# Minibinder variants against Mini-ribonuclease 3

The target is Mini-ribonuclease 3 from Bacillota.

Target sequence: MLIAPIDKNKVKQMNPLVLAFVGDGVETLHVRTRVALKSEAKAAALHKQTAGAVNAHAQSEQAERILPYLTEEESEIYHRARNSKSHHHAKNYSVTDYRRASGLEAVIGYLYLTGQEERLSALFDLMEKI

Starting binder: DLKLRKLIELNKIMSFLEDTSDTVEEIIDAAKEADPPDKGVIRIANKILKTLKKLKAINRRERKKVMAQ

Predicted structure:
Amino acid sequence: MLIAPIDKNKVKQMNPLVLAFVGDGVETLHVRTRVALKSEAKAAALHKQTAGAVNAHAQSEQAERILPYLTEEESEIYHRARNSKSHHHAKNYSVTDYRRASGLEAVIGYLYLTGQEERLSALFDLMEKI
Amino acid sequence: DLKLRKLIELNKIMSFLEDTSDTVEEIIDAAKEADPPDKGVIRIANKILKTLKKLKAINRRERKKVMAQ
């Protein structure tokens, strides 16, 4: 735990896209950790492997598969973030992919900020299995 | 598992509602950028978004019922 857990009600009142901002970093750290522990590759190759694993389209596909397994609290956070109005820039990916990725990242950010380490670990494990 | 199957089906419906909302919002944005703006399309599309929002709320309530079983 990098910080002391924050009260659930306080975190739920945060802007869901700010939760996604935090969650993006947490997911990146997780993916980097997995790649580093599994691979004997050089550092430059690790950056390339990580970039391929945390893109909006890949996250969008993961989000759709994991939705039935979310708790009610997690589902509410996902949908609030997914449906938040945000600037979606022309990067040649769909609005839907960007929004779904934001939803998934917001759930990760919520679990991190509230100190739900066991649930967060279980969620990451599930994402790899399905 | 019947509970899991219900959740999968409710999620598919919610995804359809959310994906459709994305498309309708793009239609509104394009109609607003038209010269002149297409007020008729904007009006109809906004009504569709309102209906989609209500359907999403119904879906969420059903998911809550299933989760409580």
């Amino acid at each position: 735990m990098l910080i002391a857990p924050i009260d659930k009600n306080k975190v739920k009142q945060m802007n869901p896209l700010v939760l996604a901002f935090v969650g993006d970093g947490v997911e990146t750290l997780h993916v980097r950790t997995r790649v580093a522990l599994k691979s004997e590759a050089k550092a430059a190759a690790l950056h390339k492997q990580t970039a391929g694993a945390v893109n909006a389209h890949a996250q969008s596909e993961q989000a759709e598969r994991i939705l039935p397994y979310l708790t009610e609290e997690e589902s509410e956070i996902y949908h609030r973030a997914r449906n938040s109005k945000s600037h979606h820039h022309a990067k040649n990916y769909s609005v839907t992919d960007y929004r779904r990725a934001s939803g998934l990242e917001a759930v990760i950010g919520y679990l991190y900020l509230t100190g739900q380490e066991e649930r967060l670990s279980a969620l990451f494990d599930l994402m790899e299995k399905i | 598992d019947l509970k899991l199957r219900k959740l999968i089906e409710l999620n598919k419906i919610m995804s359809f509602l959310e994906d459709t909302s994305d498309t309708v919002e793009e239609i509104i944005d394009a109609a607003k950028e038209a010269d002149p703006p297409d007020k008729g399309v904007i009006r109809i599309a906004n009504k569709i978004l309102k209906t989609l929002k209500k359907l999403k709320a119904i879906n969420r309530r059903e998911r809550k019922k299933v989760m409580a079983q």

All structures and outcomes described here were computed, not measured in an assay.

## 1. N11D/I44A/K64R

N11D/I44A/K64R left the binder a stronger one in the prediction and became the running best. D11 still packed on target L67, R64 still lay against target E72, and position 44 made no steady contact. Elsewhere, binder R60 gained a salt bridge to target E72 and a hydrogen bond to S75, and binder K56 bonded to target N83. These gains on helix 2 plausibly outweighed losses at binder L7, R63 and M67, though no single mutation can be credited.

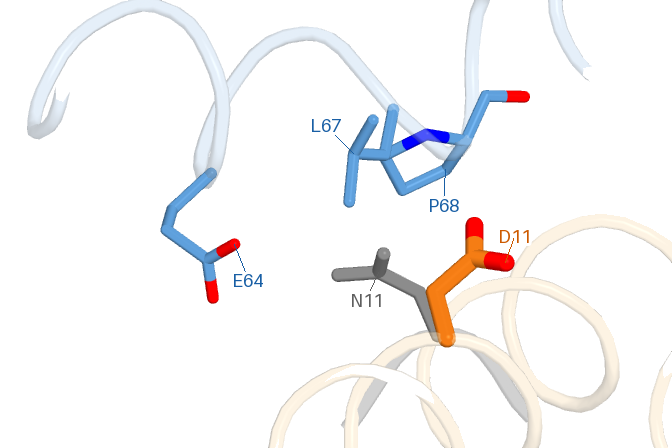
N11D near target E64, L67 and P68, with the old side chain gray, the new one orange and the target blue. Here and below, any dashes link polar atoms that lie close in one sampled model; the discussion ignores those that don't recur across predictions.

## 2. L4A/E18D

Predicted affinity fell sharply after L4A/E18D, and the binder could no longer be placed with confidence. On helix 1, L4 had packed on target P68 and Y69, while E18 had hydrogen-bonded to target H79 and N83 and paired with R82. Both replacements are shorter and may have struggled to reach those partners.

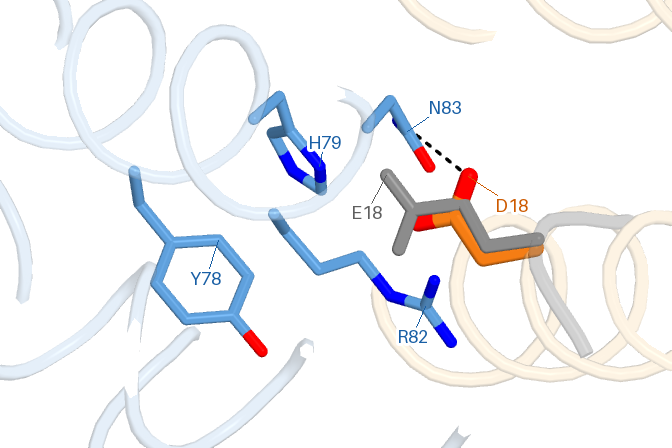
E18D beside target Y78, H79, R82 and N83.

## 3. I8V/R64L

I8V/R64L disfavored binding in the model. V8 kept its contact with target P68, and L64 with target E72, but binder R60 came away from target E76. A smaller hydrophobe at 8, or the lost positive charge beside an acidic patch, could have been responsible.

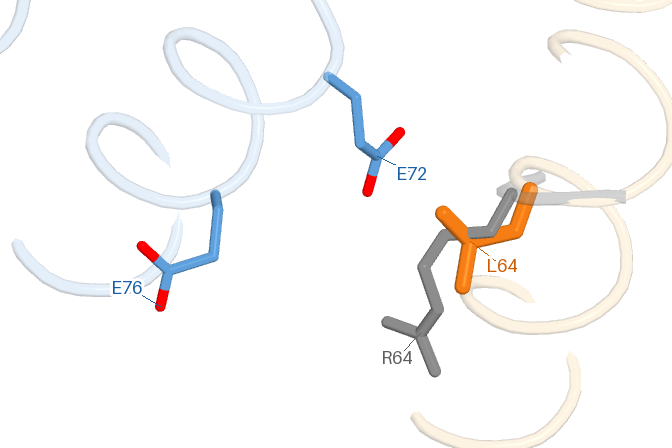
R64L near target E72 and E76.

## 4. L4F/E18H

Compared with the running best, L4F/E18H showed a large predicted loss of affinity, with no reliable binding mode. Histidine cannot reproduce the salt bridge from E18 to target R82, and phenylalanine may have fitted target P68 and Y69 less well than leucine.

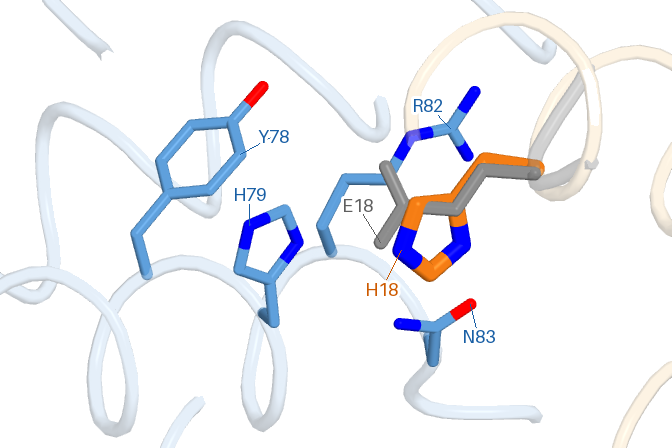
E18H, laid onto the earlier design's pose, with target Y78, H79, R82 and N83.

## 5. L4V/I8M/K56S

The L4V/I8M/K56S substitutions reduced predicted affinity. M8 stayed on target P68, but V4 lost its hold on P68 and Y69, and S56 dropped the hydrogen bond to target N83. Binder M67 regained target E72, apparently too little to make up for the shortened side chains.

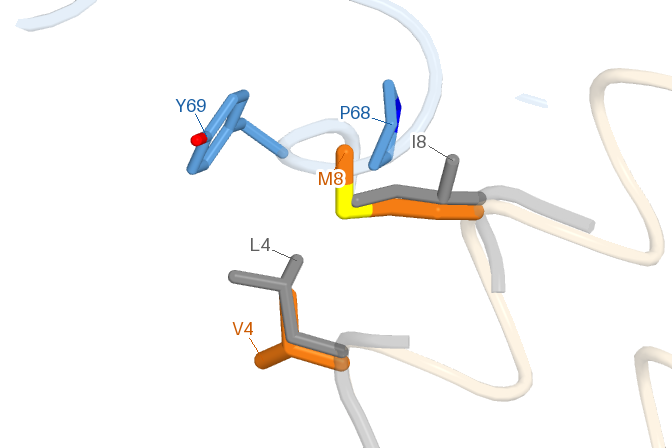
L4V and I8M beside target P68 and Y69.

## 6. L7V/D11P/S15F

L7V/D11P/S15F was predicted to be far looser than the running best, and its placement was uncertain. L7 had only grazed target P68. The likelier culprits were proline, which can disrupt helix 1 where it meets target L67, and phenylalanine, which put a bulky ring where S15 had hydrogen-bonded to target E64.

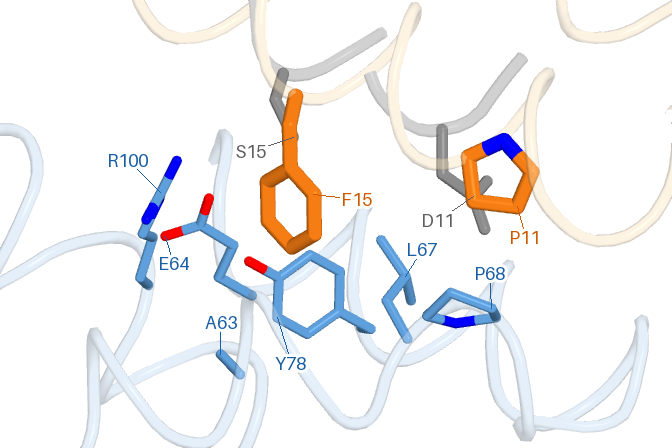
S15F and D11P among target A63, E64, L67, P68, Y78 and R100.

## 7. K56E/R64A

K56E/R64A gave a stronger predicted binder and was carried forward. E56 gave up the hydrogen bond to target N83, while A64 still packed on target E72. Binder L7 returned to target P68, binder R63 bonded again to the backbone of target L70, and binder E18 shifted its packing from target N83 to H79. The helices may simply have seated better. Neither positive charge seemed essential, so charge alone is a poor explanation for variant 3.

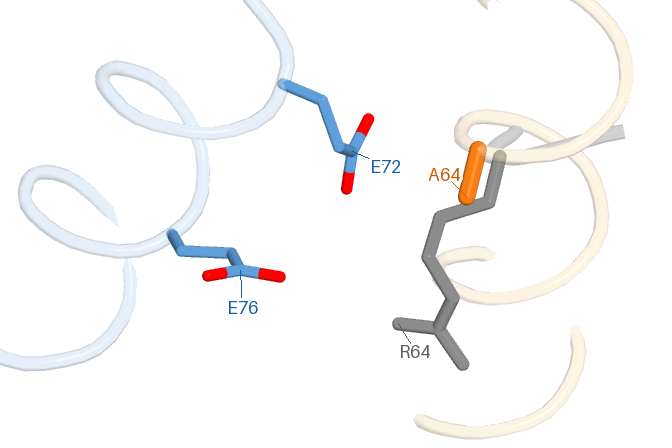
R64A near target E72 and E76.

## 8. M14R/D19R

Computed affinity dropped steeply with M14R/D19R, and no trustworthy pose emerged. M14 had packed on target H79, and D19 had formed salt bridges with target R82 and R100. An arginine facing those arginines would be expected to repel them, although the change at 14 may also have contributed.

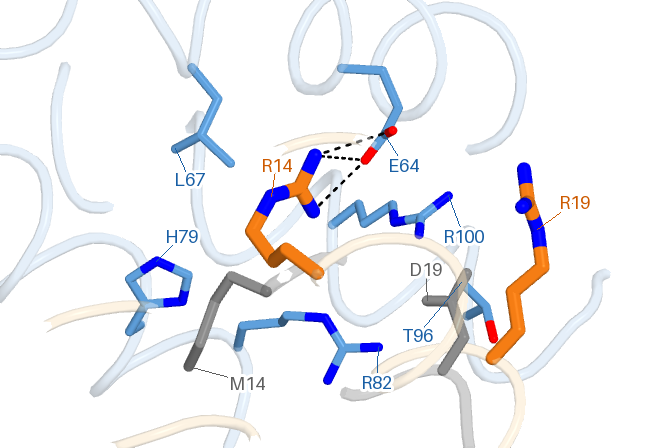
D19R and M14R with target E64, L67, H79, R82, T96 and R100.

## 9. I8F/R60K

I8F/R60K strongly disfavored predicted binding. R60 had paired with target E72, bonded to S75 and packed on S75 and H79, whereas K60 merely brushed target E76. Lysine keeps the charge but lacks the broad guanidinium group that probably supported this network. F8 remained on target P68, but neighboring binder L4 and L7 lost their packing, and binder E18 lost its packing on target H79.

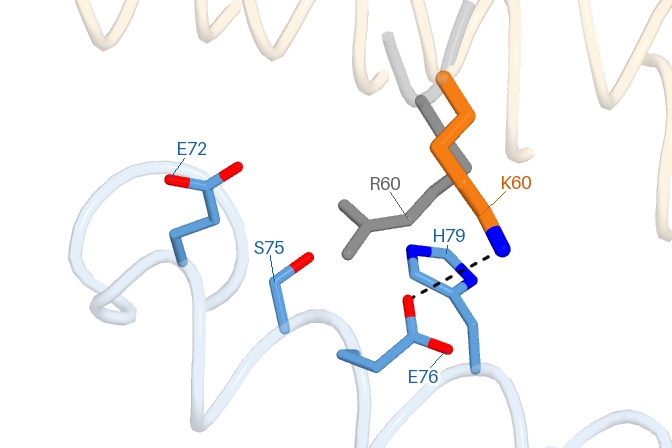
R60K with target E72, S75, E76 and H79.

## 10. L7I/R60E

Against the running best, L7I/R60E showed a large loss of modelled affinity. I7 still met target P68, but E60 abandoned the arginine's network and hardly reached target E72 and E76, whose charge it now shared. Binder L4 and M67 also let go of target Y69 and T71, respectively. Together with variant 9, this suggested a need for arginine at 60.

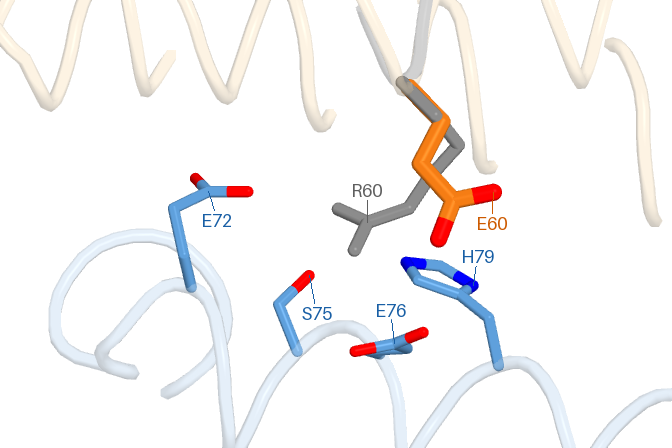
R60E with target E72, S75, E76 and H79.

## 11. D19E/E25M/E26R

D19E/E25M/E26R greatly reduced predicted affinity and left the pose unresolved. Methionine could not maintain the salt bridge from E25 to target R99, and glutamate at 19 may have been too long to sit between target R82 and R100. E26 had been only marginally in touch with target V95.

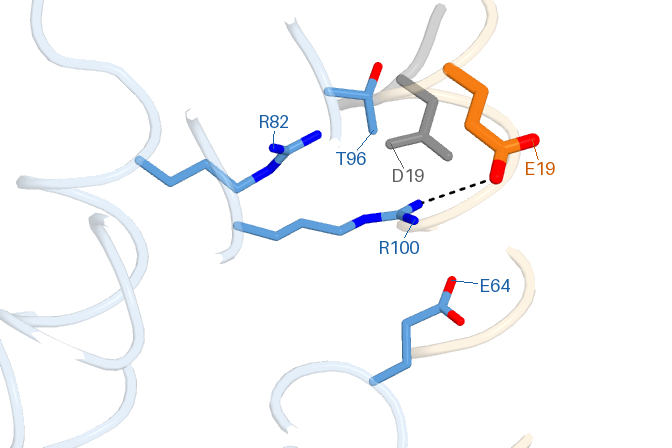
D19E beside target E64, R82, T96 and R100.

## 12. E26R/I58T

E26R/I58T came out tighter in the prediction and became the running best. Neither new residue made steady contact with the target, so the contacts do not explain the gain. Since E26R was tolerated here, D19E or E25M more probably caused the loss in variant 11.

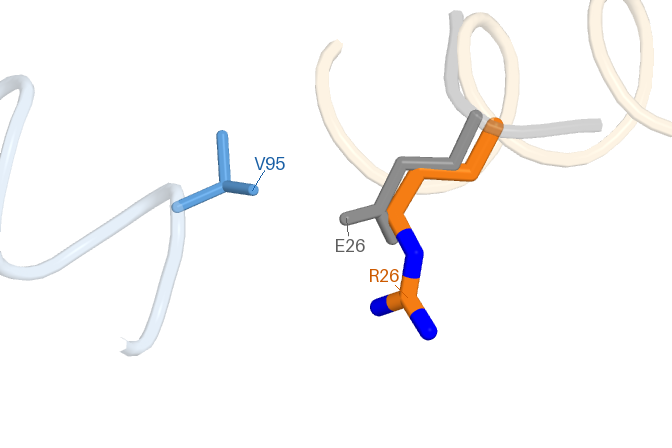
E26R near target V95.

## 13. D22N/A64S

D22N/A64S made for a much weaker predicted binder. D22 had formed salt bridges with target R82 and R99 and a hydrogen bond with T96. The neutral N22 held only R99, suggesting that the charge mattered. S64 also drew back from target E72, and binder R60 lost its salt bridge there, while binder L7 and M14 lost their packing.

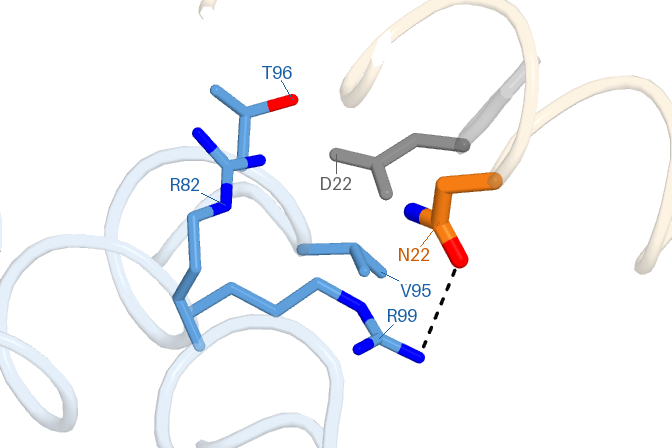
D22N with target R82, V95, T96 and R99.

## 14. L4Y/E18H/M67L

Predicted affinity decreased greatly after L4Y/E18H/M67L, and the binder adopted a different pose. Y4 lay on target E72 and E76 instead of Y69. H18 kept a hydrogen bond to target N83 and packed on N83 and R99, but lost H79 and R82. The new leucine at binder position 67 no longer held target T71. Losing the acid at 18 may have helped dislodge helix 1.

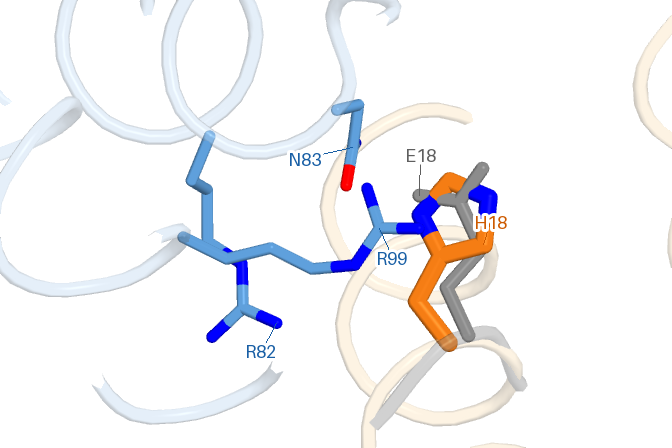
E18H, with the old binder laid onto the new pose, beside target R82, N83 and R99.

## 15. D11N/E18D/A64K

D11N/E18D/A64K heavily disfavored binding in the model. N11 packed on target L67 and P68, and K64 on target E72. D18 retained the salt bridge to target R82 and the hydrogen bond to H79, but no longer reached N83. Binder R60 also lost target E72 and S75. That network had first appeared when N11 and K64 were replaced, so restoring them may have mattered as much as shortening E18.

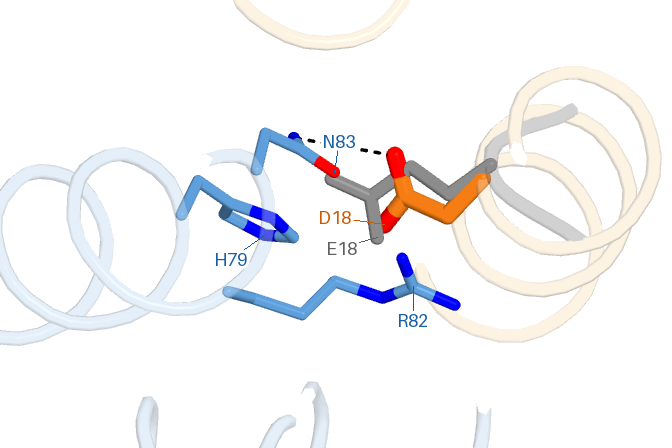
E18D beside target H79, R82 and N83.

## 16. D11G/D19N

Relative to the running best, D11G/D19N showed a severe loss of predicted affinity. G11 no longer packed on target L67 and may have loosened the helix. N19 still reached target R82 and R100, but through hydrogen bonds in place of salt bridges. Once again, binder R60 lost target E72 and S75.

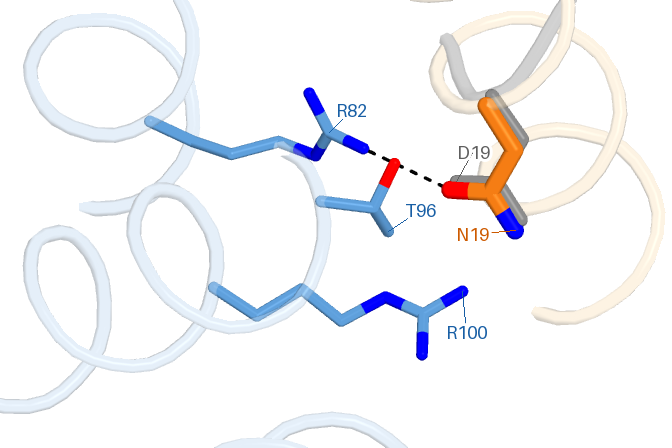
D19N with target R82, T96 and R100.

## The best design and what the target favors

Variant 12 was the best overall, with a confidently modelled interface and much stronger predicted binding than the start. It carried N11D/E26R/I44A/K56E/I58T/K64A.

Final binder: DLKLRKLIELDKIMSFLEDTSDTVERIIDAAKEADPPDKGVIRAANKILKTLKKLEATNRRERAKVMAQ

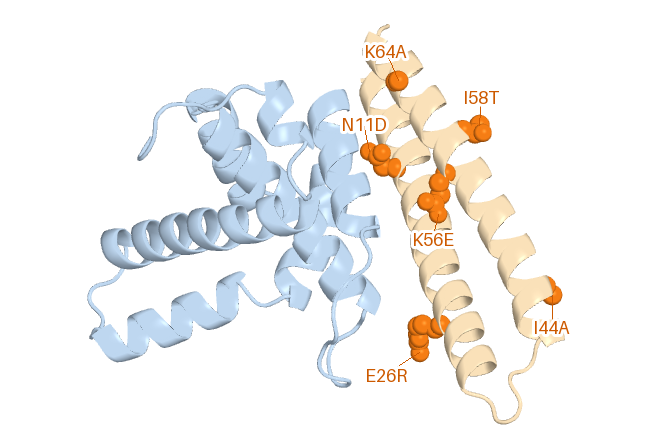
The whole final complex, with the target pale blue, the binder pale orange and side chains that differ from the start as orange spheres.

Every variant combined mutations, so preferences at single positions remain inferences. On helix 1, the predictions favored an acidic face of binder E18, D19, D22 and E25 against target R82, R99 and R100, with E18 also reaching target H79 and N83. Further back along that helix, they favored aliphatic binder L4, L7 and I8 over target P68 and Y69. They also kept binder D11 against target L67, M14 against target H79 and a small hydrogen-bonding S15 beside target E64.

On helix 2, they favored binder R60 spanning target E72, S75 and H79. The best design supported it with binder R63, which held target E72 and the L67 and L70 backbone, a small A64 against target E72, and M67 on target T71.

The predictions argued against neutralizing, reversing or resizing the interface acids, replacing R60 even with lysine, putting proline or glycine at 11, and swapping L4 or I8 for smaller or aromatic residues.